The target is a DUF7124 domain-containing protein from Natronomonas.

Target sequence: MTDDAERITLAFELAALERLADPAGVIRDTMGWTSHLGIISDEPTHLVRKRARDYGFNPDFLPGPRSRHESLPKVKGQPEHDADRYILVAAHDDIEDAAERHGWEYRPVAEAAETAGWVLATETDDDEEHTGWP

Starting minibinder sequence: SRARERRRRARMAEGKRLAARLAREGRLSPEERRRLAGLRRYFRGEAPPSTEQLFFLAFLLRYARRVARQ

The predicted pose of the binder on its target:
Amino acid sequence: MTDDAERITLAFELAALERLADPAGVIRDTMGWTSHLGIISDEPTHLVRKRARDYGFNPDFLPGPRSRHESLPKVKGQPEHDADRYILVAAHDDIEDAAERHGWEYRPVAEAAETAGWVLATETDDDEEHTGWP
Amino acid sequence: SRARERRRRARMAEGKRLAARLAREGRLSPEERRRLAGLRRYFRGEAPPSTEQLFFLAFLLRYARRVARQ
Repeated sequence: MTDDAERITLAFELAALERLADPAGVIRDTMGWTSHLGIISDEPTHLVRKRARDYGFNPDFLPGPRSRHESLPKVKGQPEHDADRYILVAAHDDIEDAAERHGWEYRPVAEAAETAGWVLATETDDDEEHTGWP
Repeated sequence: SRARERRRRARMAEGKRLAARLAREGRLSPEERRRLAGLRRYFRGEAPPSTEQLFFLAFLLRYARRVARQ
């Protein structure tokens, strides 16, 4: 092992980013130590791409036609995302077993946020966005 | 790419310098100080980083950006 050579691929569930008050800032924080950074989701790819643009970031990978479960082995199988470690920050626990089976270190977004100092969004904020914030 | 990898290495070096500075200044909570001690073992090459330590590194890099903008 060499510290200078360790490469990390990080995936966020889209839902995990949506749980954060400042997803763009979170992405900037994690770009400082990741080699590859992307999004997995069961949502259609065009929606995920739009959300990435709203966050001001061009992901190294997007779901394409694949579910979250299909994305885990697919991303690892692509040479352009080769890494020493694979980390998944997720909102849903239904993917945990699949993540571990495919060699992704699963972390709930709330636990990652506690350590990294990321603020979680609230239900009240979601409701108030519909009432006319610019 | 080579440019992104160089930026990552530069940010890692920045994180190492910041960690040493913060350890001396004592501006972290007790829990943050414990996490910092673990991260410094990684910087010394004594262990690979845990995932929690990588998230704490994200915290440090954000803190460095806030300080630089002041």

All structures and effects on binding described here are computed predictions, with no experimental measurement behind them.

## Mutant 1: R11V and T51S

Together, R11V in binder helix 1 and T51S in helix 3 are predicted to be beneficial. Valine rests against target G32, as arginine did. Serine still touches target I87 and R107, but trades hydrogen bonds to R85 and E105 for one to R107, which loses its salt bridge with binder E52. Neither edit can be credited alone, and both enter the running best.

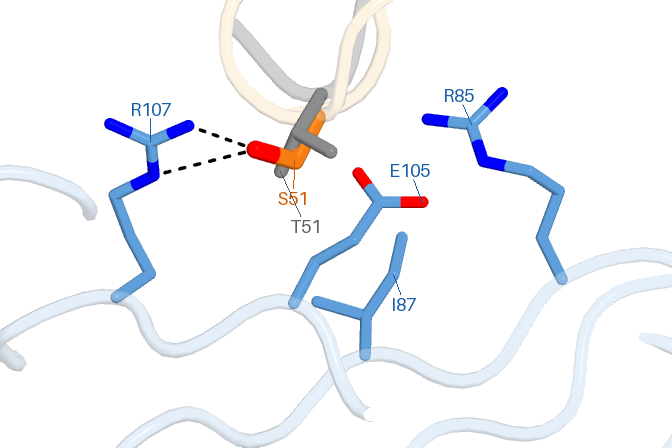
T51S beside target R85, I87, E105 and R107, with the old side chain gray, the new one orange and target residues blue. These views use one predicted model apiece and draw its polar contacts as dashes; a bond that most other predictions lack is treated as absent in the text.

## Mutant 2: F55L

F55L, in helix 3, is predicted to be neutral. The smaller leucine no longer reaches target V89 or R107 but still meets W33, A112, T115 and W118, which may be enough hydrophobic contact in this setting. The running best keeps F55.

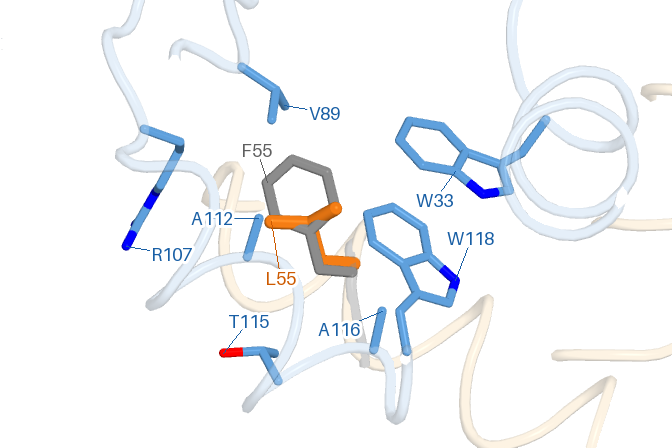
F55L among target W33, V89, R107, A112, T115, A116 and W118.

## Mutant 3: E52D

Shortening an acidic side chain in helix 3 with E52D leaves the design about level by the score. Glutamate only grazes target T115, whereas aspartate hydrogen-bonds to it. The bond may gain little because it replaces bonds to water. E52 stays.

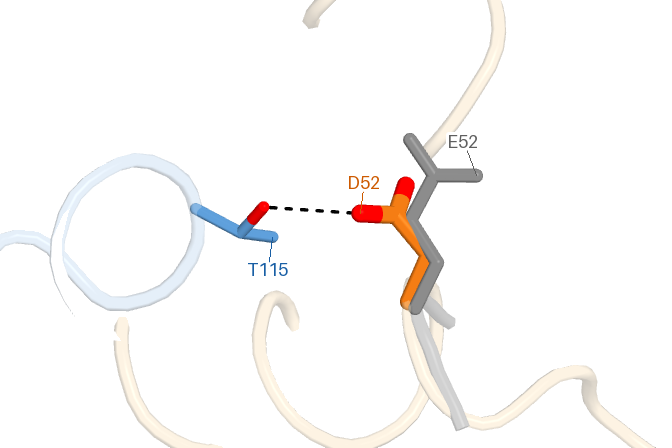
E52D next to target T115.

## Mutant 4: V11E

V11E is expected to enhance affinity and joins the running best. Glutamate makes less contact with target G32 than valine does, but other interactions appear: binder R9 forms a salt bridge with target D3, binder L54 a backbone hydrogen bond with target W33, and binder A58 a contact with target D29. Glutamate generally suits a helix better than β-branched valine and could pair with the binder's nearby arginines, so the benefit may be indirect.

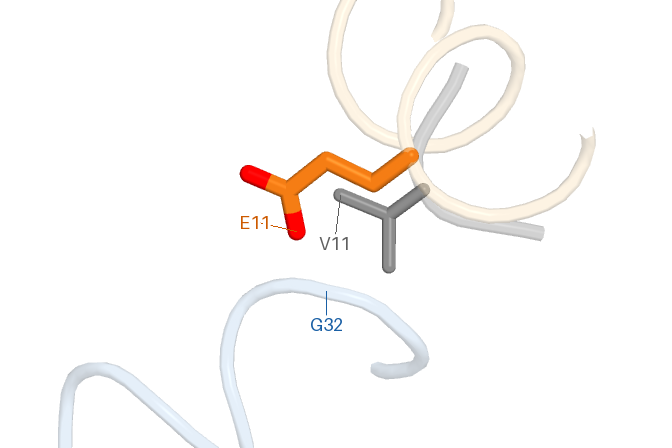
V11E beside target G32.

## Mutant 5: F56M

F56M, in helix 3, is predicted to be strongly deleterious. Phenylalanine only brushes target T115, yet with methionine the binder cannot be placed reliably on the target. So slight a contact does not explain the loss, though the ring may support the binder's own fold. F56 is retained.

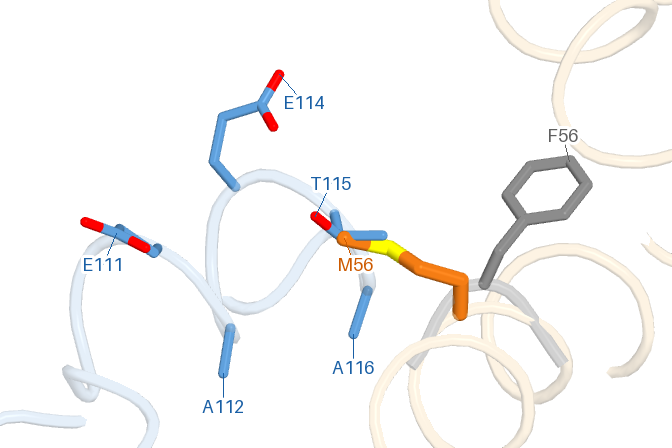
F56M overlaid on the earlier design's pose, near target E111, A112, E114, T115 and A116.

## Mutant 6: Y42F and F55L

Combining Y42F in helix 2 with F55L gives a design far inferior by the score, and both are discarded. Position 42 merely shifts a glancing contact from target A5 to D4. Leucine loses target V89 and, this time, W33. Binder S51 gains packing against target I87 and R107, but binder R8 and R9 lose target G32 and D3, respectively. Poorer coverage of W33 may matter, although this pair does not separate the two edits.

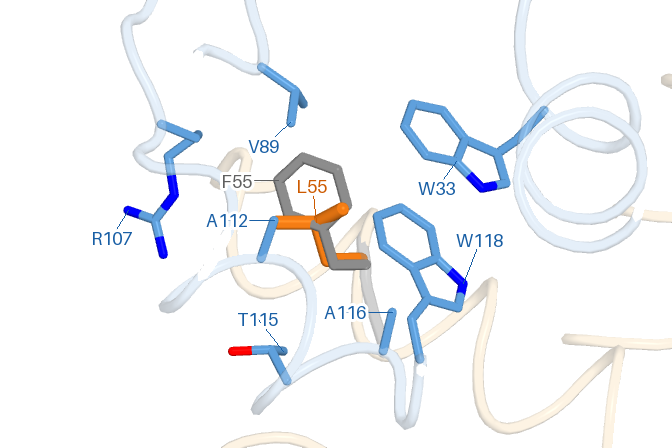
F55L with target W33, V89, R107, A112, T115, A116 and W118.

## Mutant 7: S51K and R65K

S51K and R65K, toward opposite ends of helix 3, are expected to reduce affinity sharply. In the running best, S51 hydrogen-bonds to target R107 and R65 forms a salt bridge with target D29; the mutant has no dependable bound arrangement. Lysine at 51 may be too long and too positive beside target R85 and R107, while at 65 it lacks arginine's broad hydrogen-bonding group. Either could be responsible, and neither is kept.

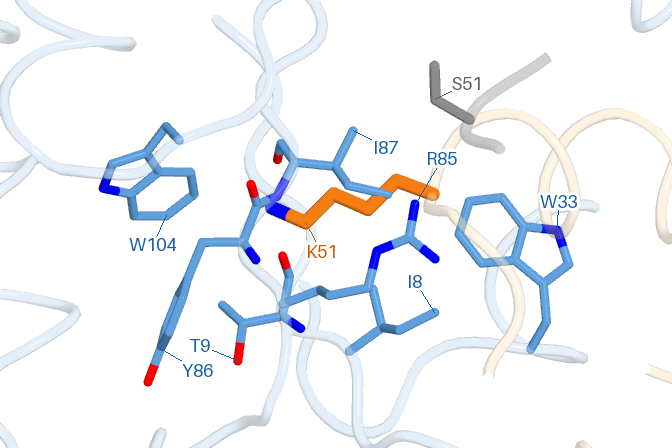
S51K superimposed on the earlier design's pose, near target I8, W33, R85, I87 and W104.

## Mutant 8: L57V

L57V, in helix 3, is predicted to be very harmful. Both side chains touch target W33, and the only contact lost is between binder R8 and target G32. That hardly accounts for the size of the effect; valine's shorter reach and lower helix propensity may contribute. L57 remains.

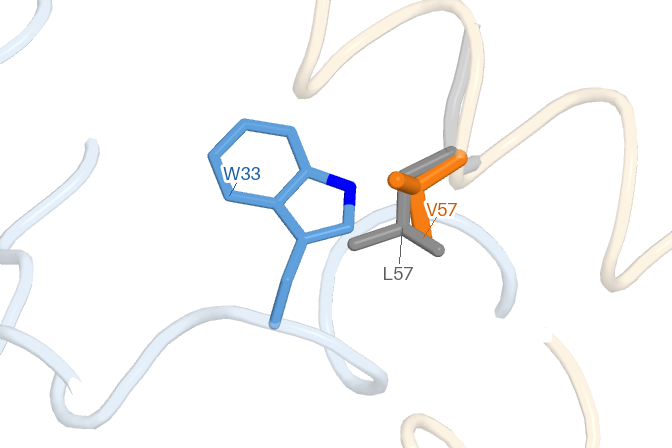
L57V against target W33.

## Mutant 9: R65F

The R65F mutant is far inferior by the score. Arginine lies against target R28, despite their like charges, and pairs with target D29. Phenylalanine removes the repulsion but cannot form the salt bridge, and no convincing complex emerges. The pairing with D29 plausibly outweighs the nearby positive charge, and R65 stays.

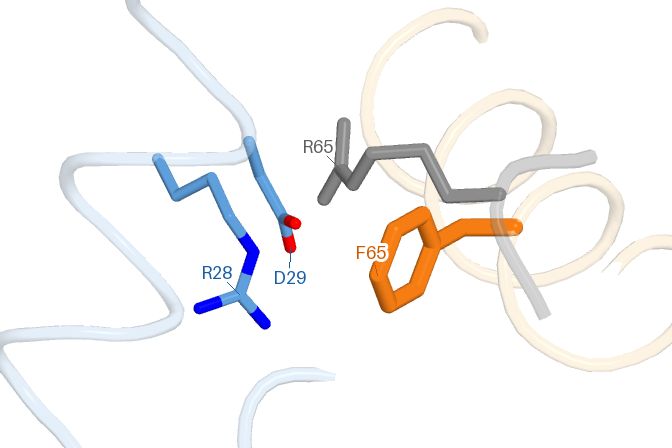
R65F near target R28 and D29.

## Mutant 10: F56H and L61F

The helix 3 pair F56H and L61F is predicted to be highly deleterious and is dropped. Beforehand, F56 skims target T115 and L61 sits against target G32; afterward, the binder's placement is uncertain. Histidine makes position 56 more polar, and phenylalanine may crowd the target backbone at G32. Given F56M, losing the phenylalanine at 56 could suffice, so the effect of L61F is unresolved.

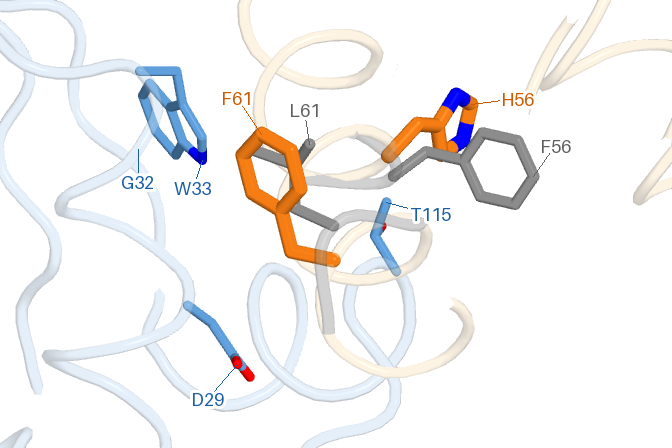
L61F and F56H with target D29, G32, W33 and T115.

## Mutant 11: P49T

P49T, in the loop before helix 3, is expected to reduce affinity greatly. The proline backbone hydrogen-bonds to target R85, while the mutant yields no trustworthy bound structure. Threonine could make the same backbone bond, so proline's value probably lies in restricting the loop's shape. P49 is kept.

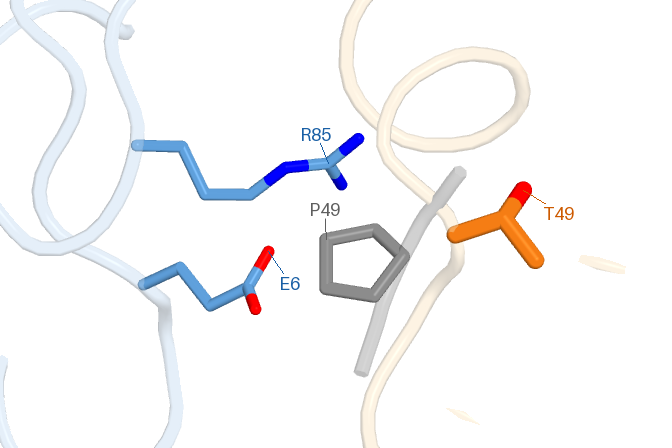
P49T near target E6 and R85.

## Mutant 12: F59M

F59M, in helix 3, is predicted to be helpful and is carried forward. Methionine preserves the contact with target A116. Elsewhere, binder E11 gains a salt bridge with target R28 as binder R9 loses its bridge with target D3. A flexible hydrophobic chain may fit here more easily than a rigid ring, though the contacts do not establish the cause.

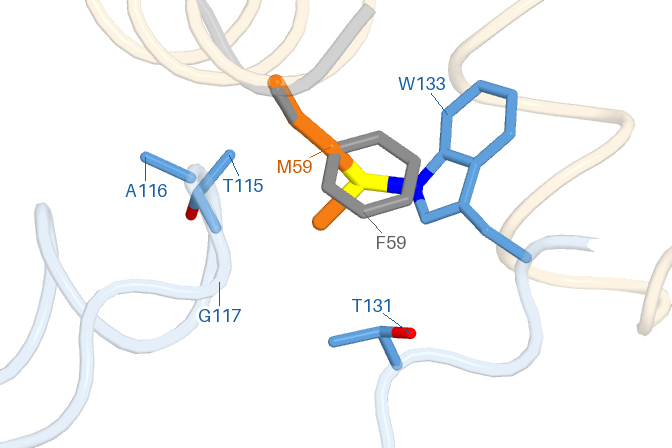
F59M among target T115, A116, G117, T131 and W133.

## Mutant 13: S51T and V67A

With S51T and V67A, the design is superior by the score and becomes the running best. Threonine replaces serine's hydrogen bond to target R107 with bonds to R85 and E105, and nestles against I87 and R107. Binder R62 also gains a hydrogen bond to the backbone of target G117, and binder Y63 meets target W133. Position 67, late in helix 3, has no lasting target contact with either residue. Threonine's hydroxyl and methyl groups offer a plausible explanation, but alanine could also help by stabilizing the helix.

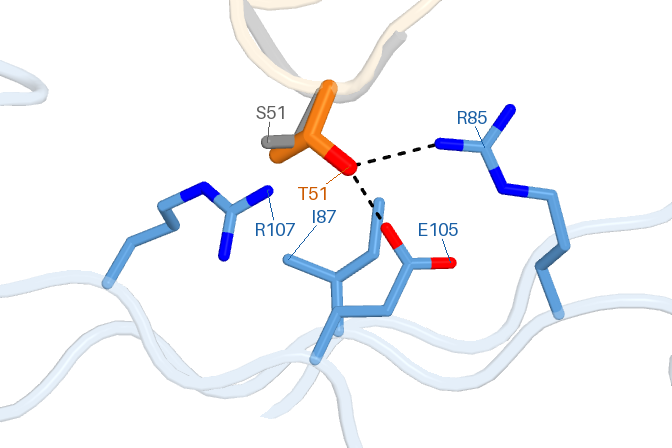
S51T beside target R85, I87, E105 and R107.

## Mutant 14: E11V and E52D

E11V with E52D is predicted to be markedly harmful, and neither is adopted. Position 11 has no persistent target contact before or after, and D52 again hydrogen-bonds to target T115. Binder M12 gains target W33, but binder L22 and M59 both lose target W133, and binder R35 loses its salt bridge with target E114. Since E52D alone is predicted to be neutral in mutant 3, suspicion falls on the valine.

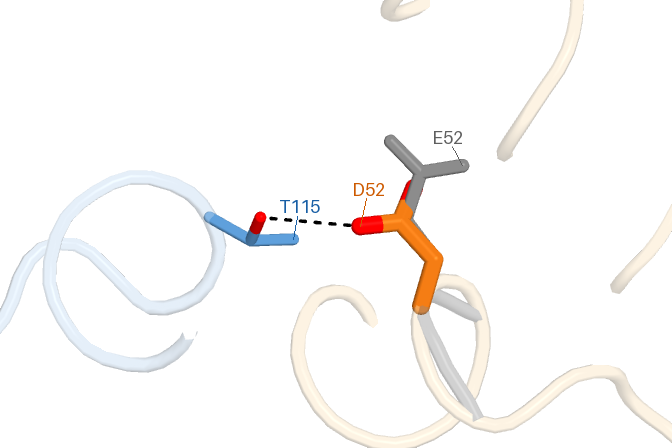
E52D alongside target T115.

## Mutant 15: E31A and E52D

Pairing E31A in helix 2 with E52D is predicted to be harmless, with no clear gain. Neither residue at 31 engages the target steadily. D52 bonds to target T115 and forms a salt bridge with target R107, while binder R35 and R62 lose their links to target E114 and G117, respectively. Gains and losses may cancel, and the running best is unchanged.

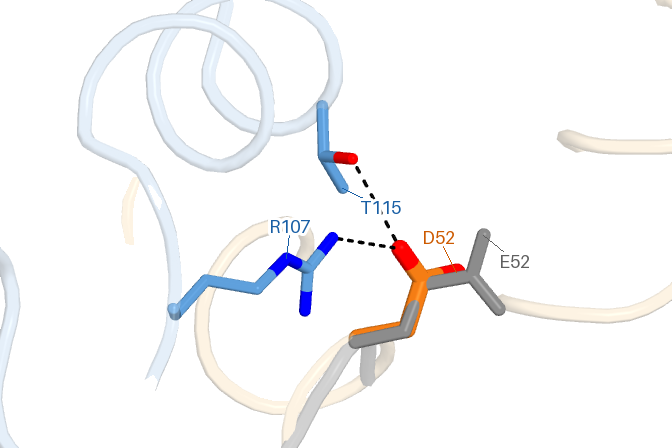
E52D with target R107 and T115.

## Mutant 16: E11V

On its own, E11V is expected to reduce affinity substantially. Valine adds a contact with target G32, yet binder L22 and M59 again lose target W133, and binder R35 loses target E114. This edit is therefore enough to reproduce the losses of mutant 14. Glutamate, which is retained, may help hold helix 1 in a shape that supports distant contacts.

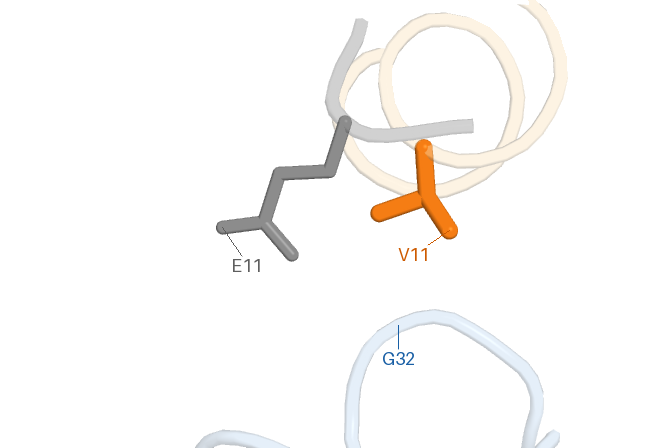
E11V beside target G32.

## Mutant 17: Y42F

Y42F alone is predicted to be neutral, and Y42 stays. Neither ring has a stable target contact, although binder R35 loses target E114 and T115. Y42F and F55L are thus each tolerated singly, so their poor showing together may reflect either the combination or the different designs in which they are tried.

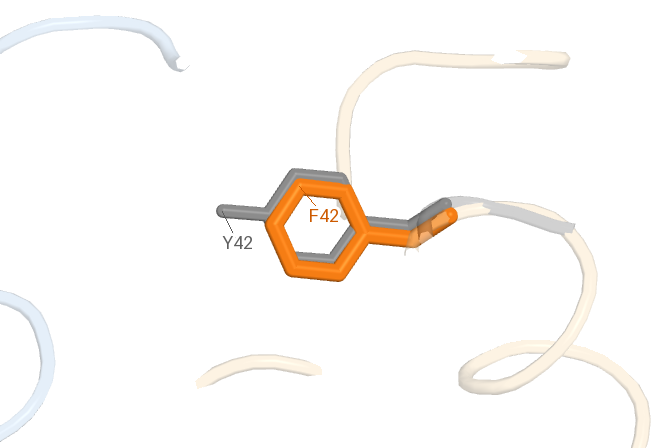
Y42F, with no target residue near enough to be drawn.

## The final design and what the target favors

The overall best is mutant 13, which is far superior to the start by the score and has a confidently predicted interface. Its net edits are R11E, F59M and V67A, with position 51 restored to threonine.

Final sequence: SRARERRRRAEMAEGKRLAARLAREGRLSPEERRRLAGLRRYFRGEAPPSTEQLFFLAMLLRYARRAARQ

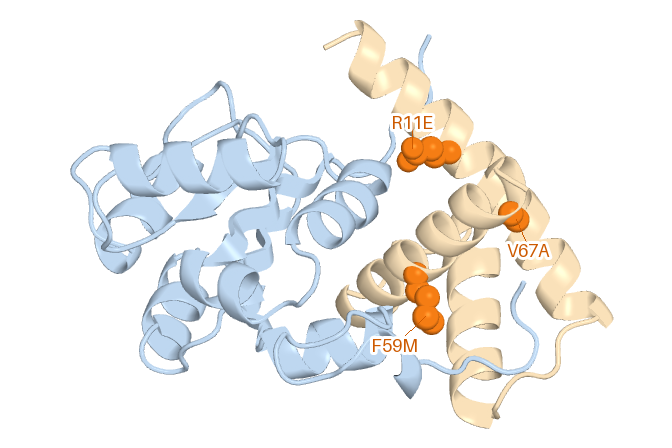
The final complex, with the target pale blue, the binder pale orange and side chains that differ from the start as orange spheres.

The predictions favor a hydrophobic face on binder helix 3. L54, F55 and L57 gather around target W33, with F55 also reaching V89 and W118. Binder F56, M59, L60 and Y63, joined by L22, surround target W133. Methionine is preferred to phenylalanine at 59, beside target A116.

Polar contacts frame this face. Position 51 appears to suit a small hydroxyl-bearing residue near target R85, E105 and R107, with proline at 49 in the preceding loop. Binder R62 and R65 pair with target D29, and binder R4 with target D60, though of these arginines only R65 is probed by an edit. At binder position 11, glutamate is favored over valine even without a steady target contact.

The predictions argue against valine at 11 or 57, against the replacements tried for P49, F56 and R65, and for caution over lysine at 51 or combining Y42F with F55L. An added hydrogen bond, as with E52D, need not improve predicted affinity, so each edit is best judged by what happens across the whole interface.